# Designing a minibinder against an Algiphilus antitoxin domain

The target was the antitoxin Xre/MbcA/ParS toxin-binding domain-containing protein from Algiphilus sp.

Target sequence: MRTQYDVKLIAAILGLHHGREGYSKIWLSERMRQGLPGVSLVRVHQNVLGGNKEHLRPVASRSTLIRARRGSGPLSPSTSEKVVRLAQVWIQAQGVYKDDSKARRFLAEPHMMLRGLPPLTVAVTNRAGLEAVEQLIGRLRFGSAP

Starting binder: DTFLERQLRLIKGNIETYSEKEAARKAAEEAGDEEAAEEAKEEMESIRDFLKEDRSALLEYLKSQ

A model of the two together, with the target as the first chain:
Amino acid sequence: MRTQYDVKLIAAILGLHHGREGYSKIWLSERMRQGLPGVSLVRVHQNVLGGNKEHLRPVASRSTLIRARRGSGPLSPSTSEKVVRLAQVWIQAQGVYKDDSKARRFLAEPHMMLRGLPPLTVAVTNRAGLEAVEQLIGRLRFGSAP
Amino acid sequence: DTFLERQLRLIKGNIETYSEKEAARKAAEEAGDEEAAEEAKEEMESIRDFLKEDRSALLEYLKSQ
């Protein structure tokens, strides 16, 4: 049942509201197809990326962030997918590290196992990139890295 | 981490960030940097909205327990 739990965490990070009707992968998929609200982008920028504008570039342009902050929406389906991938990897990084500063640093700093690219950049690019970062995080979870 | 622990950490972090942005807004105003001051104000408004939404979501979660 971790799939249901993970979607609930993703929805909370993204500010998505449904009540008790069902945090399911299908529900999330339909929301992504429709385009997430702009607030989801503002939330990941602020709460996952710590407000760092440079780290946002793999996800969305500054002009897109500015419009989202001012209530414009919805996000494109492509941007919505990147936002969800960022939330997914964030939840997993939080599960490995004790505090958000360490999780954020892991996502933002170049990693040798990812050919010198930051996990953040790799994870949001496409599904294969997300899977590679998830695999790396899984190794850290079982191996316990400082 | 439980859902409650993650939500409390999120709320705490946003309270701290609100204070940082308030200081940044004041510094920008003193420097005459209207663009930076306006950006800080918009960021503060967003964080305030997040705190309101997250408080409501936390209360709903606690009622469902």

Every structure and outcome here was a computational prediction, not a laboratory measurement.

## Round 1: E42→H

Binder E42, in helix 2, formed a salt bridge with target R70. Engineered into the starting sequence, E42→H was predicted to loosen binding. H42 found no lasting contact, although binder R6 now lay against target I91. A mostly neutral histidine was probably a poor substitute for a carboxylate beside arginine, and E42 stayed.

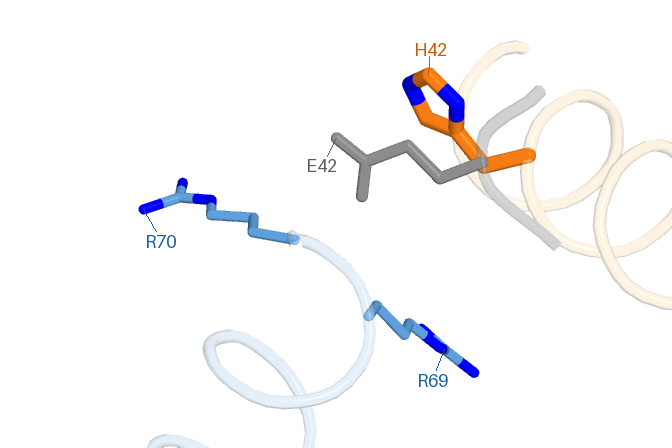
Binder E42→H near target R69 and R70, with the old side chain in gray, the new one in orange and target residues in blue. Dashes in these pictures mark polar contacts in a single prediction; only those that persist from model to model count as bonds in the text.

## Round 2: T17→S

Binder T17, in helix 1, only grazed target Q46. The computed outcome of T17→S was a more stable complex. S17 hydrogen-bonded to Q46, while binder R9 gained contact with target Q94 and hydrogen bonds to the backbone of Q94 and Y97. Losing the methyl group may have let the hydroxyl turn toward its partner. This design became the parent sequence.

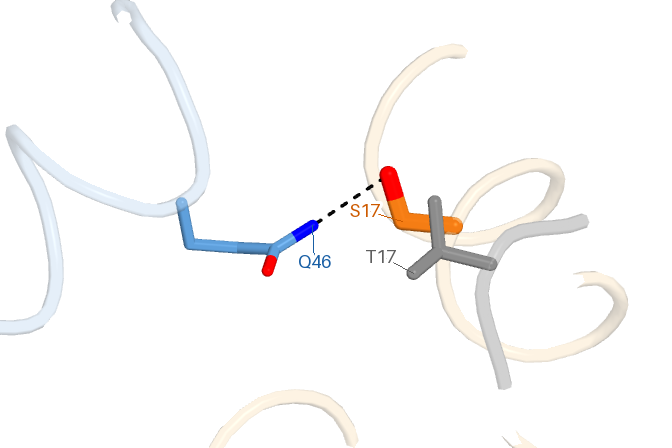
Binder T17→S beside target Q46.

## Round 3: F50→R

Binder F50, in helix 2, rested against target V39, V42, R43 and Q46. With F50→R under evaluation, the model predicted a far looser binder than the parent sequence. It could not place the binder with confidence. A positive charge was likely unwelcome beside two valines and an arginine, and F50 was retained.

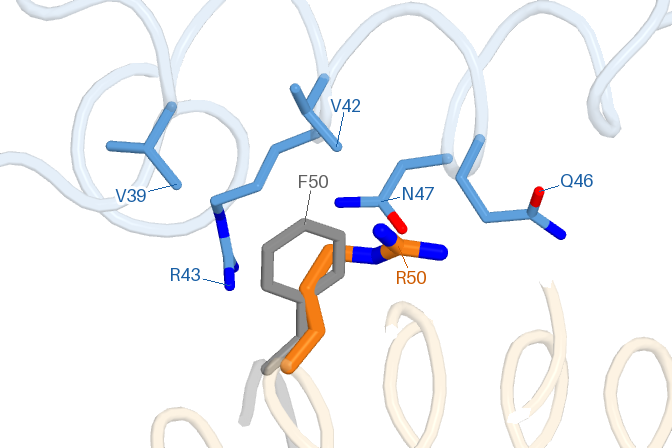
Binder F50→R with target V39, V42, R43, Q46 and N47.

## Round 4: F3→Y and G13→F

In binder helix 1, F3 lay against target K8, L9 and A12 and made a backbone hydrogen bond to Y5, while G13 had no persistent contact. Introduced together, F3→Y and G13→F tightened predicted binding.

Y3 only brushed target L9 and A12, but F13 settled against target G50 and R104. Binder R6 added packing with target Q94, binder N14 a hydrogen bond to target Q46, and binder E43 a salt bridge to target K53. Binder R9 lost its links to target Q94 and Y97. Filling the space beside glycine with a ring was a plausible explanation, but neither replacement was tested alone. Both were carried forward.

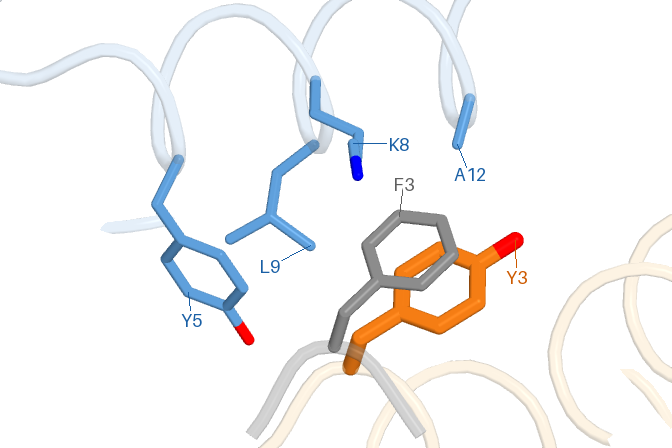
Binder F3→Y with target Y5, K8, L9 and A12.

## Round 5: Y3→L and F50→I

Binder Y3 lightly touched target L9 and A12, and binder F50 covered target V39, V42, R43 and Q46. The modelled outcome of Y3→L with F50→I was an essentially unchanged complex. L3 nestled against target L9, while I50 kept R43 and Q46 but missed the valines. Either both nonpolar replacements were tolerated or their effects offset each other. The parent sequence stood.

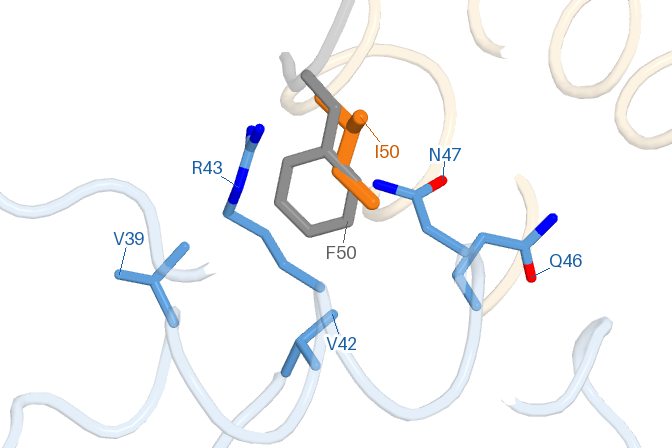
Binder F50→I with target V39, V42, R43, Q46 and N47.

## Round 6: D54→I

Binder D54, in helix 2, formed a salt bridge with target R43. When D54→I was evaluated, the expected result was a much looser binder. No reliable binding arrangement emerged. Isoleucine could not pair with the arginine's charge, suggesting that this bridge helped position the helix. D54 remained.

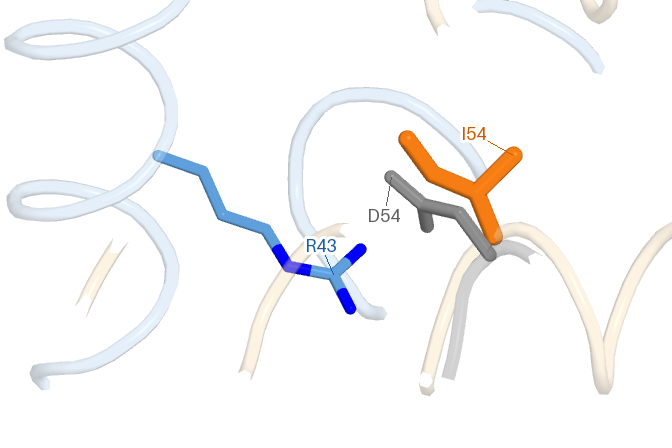
Binder D54→I beside target R43.

## Round 7: L10→Q

Binder L10, in helix 1, leaned on target N47. Built into the parent sequence, L10→Q was predicted to preserve binding. Q10 made the same contact, so this spot apparently accepted polar as well as nonpolar side chains. With no clear gain, L10 was kept.

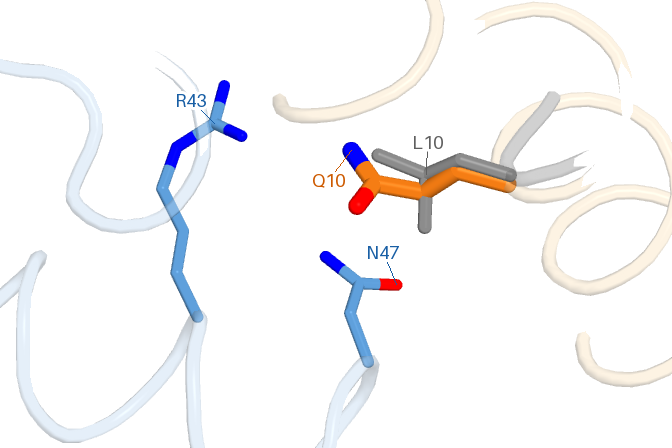
Binder L10→Q near target R43 and N47.

## Round 8: Y3→L and Q7→E

Binder Y3 skimmed target L9 and A12, while Q7, also in helix 1, had no regular partner. The predicted outcome of Y3→L with Q7→E was a destabilized complex. L3 only grazed target L9, E7 engaged nothing steadily, and binder D54 lost its bridge to target R43. That distant loss may have mattered, but the local contacts did not explain it, and neither replacement could be blamed alone. Both were dropped.

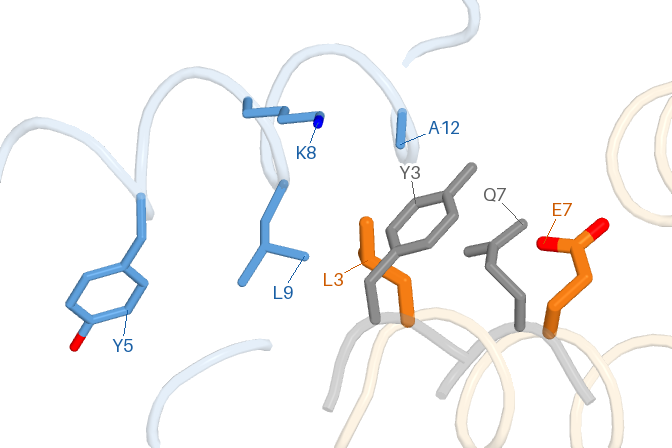
Binder Y3→L and Q7→E, with target Y5, K8, L9 and A12.

## Round 9: R9→K

Binder R9, in helix 1, lay against target D100 and formed a salt bridge with it. Evaluation of R9→K gave a binder predicted to be about as tight as the parent sequence. K9 kept the bridge and hydrogen-bonded to the backbone of target K98. Either positive side chain seemed to serve, and R9 stayed.

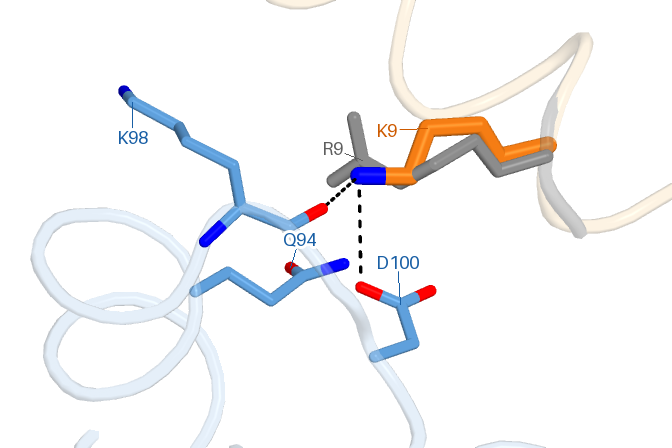
Binder R9→K with target Q94, K98 and D100.

## Round 10: D1→I and L10→V

Binder D1, in the N-terminal loop, made glancing contact with target Q94, and binder L10 rested on target N47. Added together, D1→I and L10→V left predicted binding about the same. I1 sat against Q94, V10 still met N47, and binder R9 gained a hydrogen bond to the backbone of target K98. The added contacts apparently contributed little overall, and neither replacement was adopted.

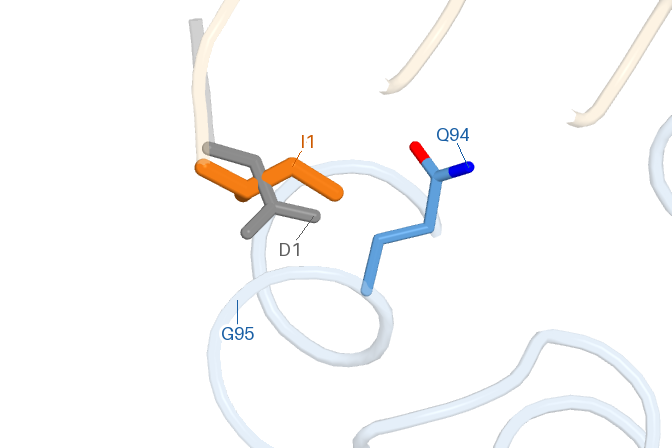
Binder D1→I near target Q94 and G95.

## Round 11: D54→E

Binder D54 paired with target R43 through a salt bridge. The outcome of D54→E, as computed, was a less stable complex. E54 kept the bridge, but binder R6 lost its hydrogen bond to the backbone of target I91 and its contacts with Q94. The extra methylene may have shifted the binder, implying that length mattered here as well as charge. D54 was retained.

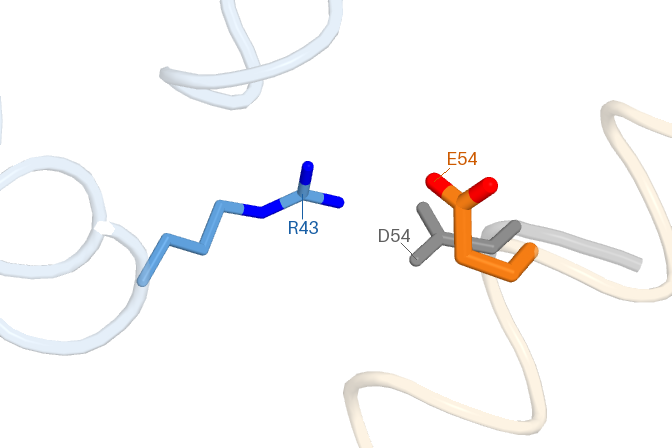
Binder D54→E beside target R43.

## Round 12: E53→D

Binder E53, in helix 2, also bridged to target R43. With E53→D under test, the binder was expected to hold about as tightly as the parent sequence. The shorter D53 had no sustained target contact, so this bridge seemed dispensable, perhaps because binder D54 served the same arginine. The parent sequence was unchanged.

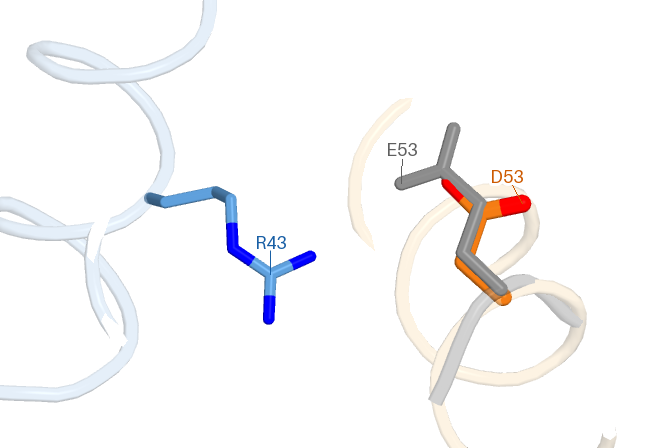
Binder E53→D beside target R43.

## Round 13: F13→L and F50→I

Binder F13 contacted target G50 and R104, and binder F50 spanned target V39, V42, R43 and Q46. Engineered in together, F13→L and F50→I greatly loosened predicted binding.

L13 met target N47 and R104, while I50 held only target R43. Binder Y3 gained contact with target K8, and binder R6 lost its packing with target Q94. Since F50→I had been tolerated alongside Y3→L, the loss of the ring at position 13, or of both rings at once, was a reasonable but unproven cause. Both phenylalanines stayed.

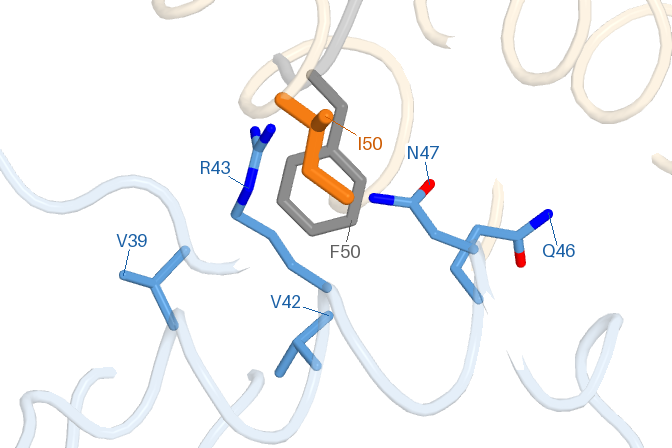
Binder F50→I with target V39, V42, R43, Q46 and N47.

## Round 14: F50→M

Binder F50 sat on the patch formed by target V39, V42, R43 and Q46. The predicted outcome of F50→M was a complex of similar stability. M50 reached all of these except V39, and binder R6 lost its hydrogen bond to the backbone of target I91. The patch apparently needed nonpolar bulk but not necessarily a ring. F50 remained in the parent sequence.

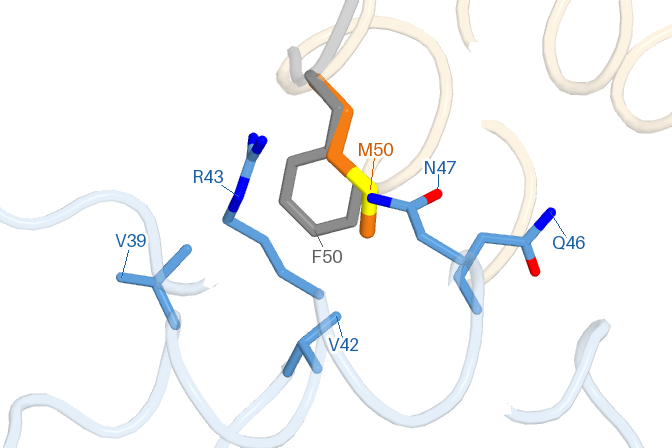
Binder F50→M with target V39, V42, R43, Q46 and N47.

## Round 15: R6→L

Binder R6, in helix 1, hydrogen-bonded to target Q94 and the backbone of I91, and also lay against Q94. Evaluating R6→L yielded a binder predicted to be tighter than the parent sequence.

L6 tucked against target L9 and I13. Binder T2 and Y3 gained packing with target L9, and Y3 also with target K8, while binder R9 lost its packing with target D100. Burying leucine against nonpolar residues probably outweighed the lost hydrogen bonds and seated the start of the helix more closely. This design became the parent sequence.

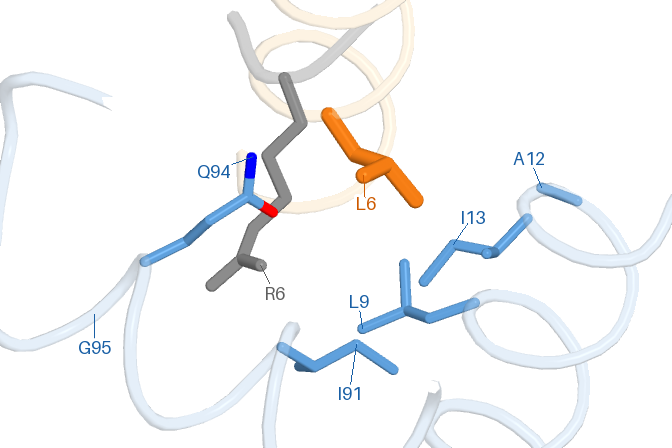
Binder R6→L with target L9, A12, I13, I91, Q94 and G95.

## Round 16: N14→T

Binder N14, in helix 1, hydrogen-bonded to target Q46 and N47. Placed in the parent sequence, N14→T sharply weakened modelled binding. T14 merely brushed N47. Asparagine's amide can both donate and accept hydrogen bonds, and threonine's shorter side chain probably could not reproduce its reach and geometry. N14 was kept.

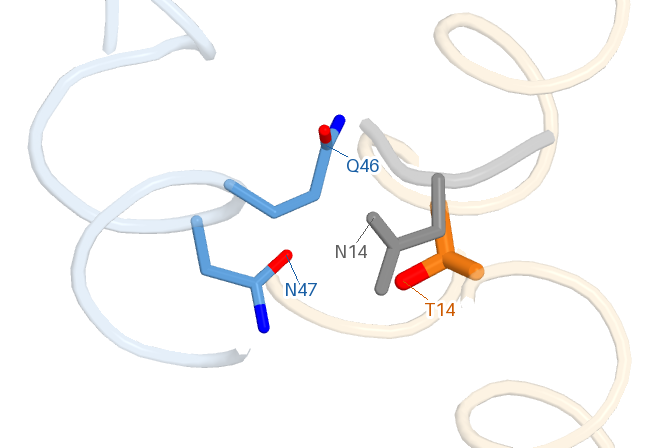
Binder N14→T with target Q46 and N47.

## Round 17: S17→D

Binder S17 hydrogen-bonded to target Q46. The computed outcome of S17→D was a strongly destabilized complex. D17 only skimmed Q46, which also lost its contacts with binder F13 and N14, and binder R9 lost a hydrogen bond to the backbone of target Q94. Together with the earlier threonine result, this suggested a snug site suited to a small, neutral hydroxyl. S17 stayed.

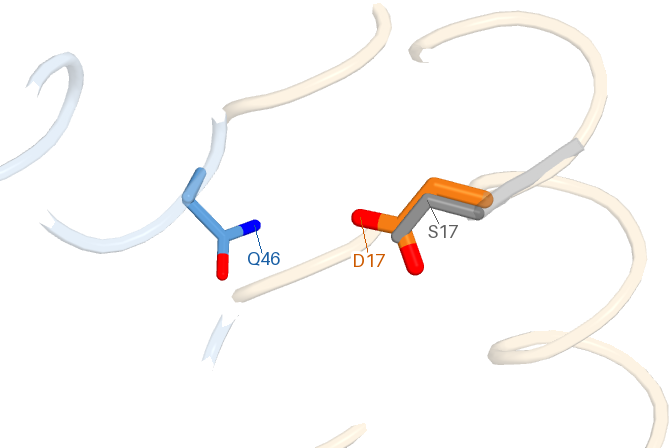
Binder S17→D beside target Q46.

## Round 18: E39→A and E42→H

In binder helix 2, E39 formed salt bridges with target K53 and R62, and E42 with target R70. With E39→A and E42→H evaluated together, the predicted binder was far looser than the parent sequence.

Neither new residue held a target contact, and binder E43 lost its bridge to target R69. Removing negative charge opposite this basic surface was the likely cause. E42→H alone had lowered predicted binding in the starting design, but the share due to E39→A was not isolated. Both glutamates were retained.

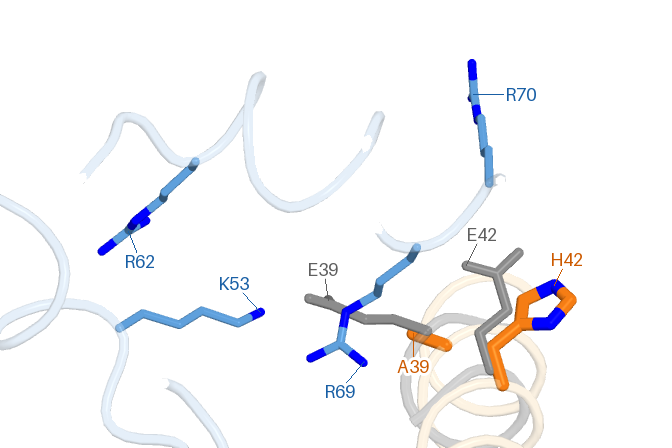
Binder E39→A and E42→H with target K53, R62, R69 and R70.

## Round 19: N14→L

Binder N14 linked target Q46 and N47 through hydrogen bonds. Engineered into the parent sequence, N14→L was predicted to loosen binding greatly. L14 made only faint contact with either residue. Leucine resembles asparagine in size but has no polar side-chain group, so, as with threonine, losing the amide's hydrogen bonds was the probable reason. N14 remained.

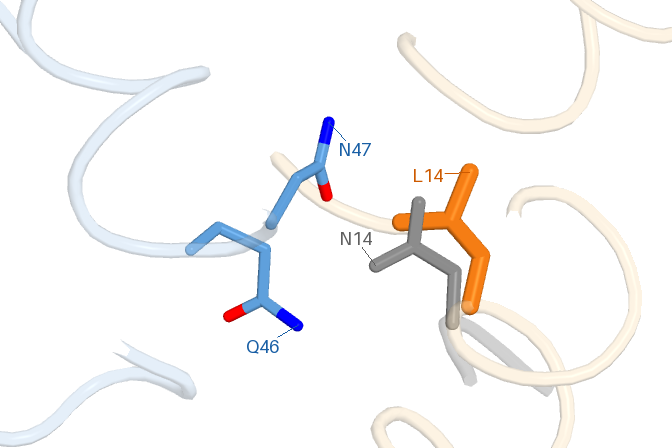
Binder N14→L with target Q46 and N47.

## The resulting design

The best design came from round 15 and carried F3→Y, R6→L, G13→F and T17→S. It was predicted to bind far better than the starting sequence, with a confidently modelled interface.

Final binder: DTYLELQLRLIKFNIESYSEKEAARKAAEEAGDEEAAEEAKEEMESIRDFLKEDRSALLEYLKSQ

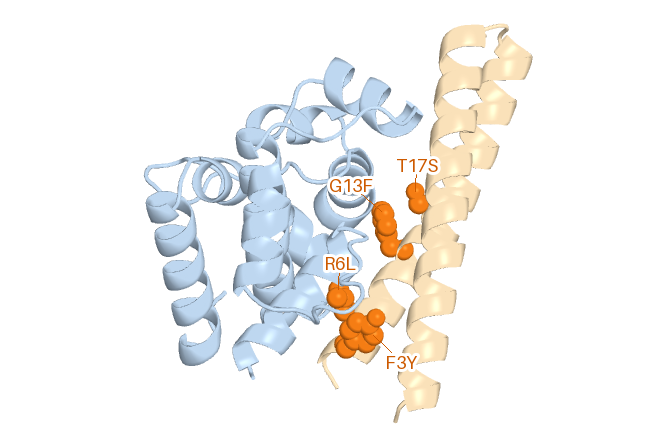
The whole final complex, with the target in pale blue, the binder in pale orange and side chains that differ from the start as orange spheres.

## What this target wants from a binder

Along binder helix 1, the predictions favored leucine at position 6 against target L9 and I13, supported by binder T2 and Y3 near target Y5, K8 and L9. They favored phenylalanine at binder position 13, against target Q46, N47, G50 and R104, although it was never varied alone. Target Q46 and N47 also called for precise polar partners: asparagine at binder position 14 and serine at 17. Either arginine or lysine at binder position 9 paired with target D100, and position 10 was permissive.

Along binder helix 2, the predictions favored a large nonpolar residue at position 50, with phenylalanine or methionine covering the patch around target V42 and R43. They favored aspartate at binder position 54 for target R43, and glutamates at binder positions 39, 42 and 43 facing target K53, R62, R69 and R70. The bridge from binder E53 appeared optional.

In the binder, the predictions argued against arginine at 50, isoleucine or even glutamate at 54, threonine or leucine at 14, aspartate at 17, shrinking both rings at 13 and 50 together, and stripping negative charge from 39 and 42.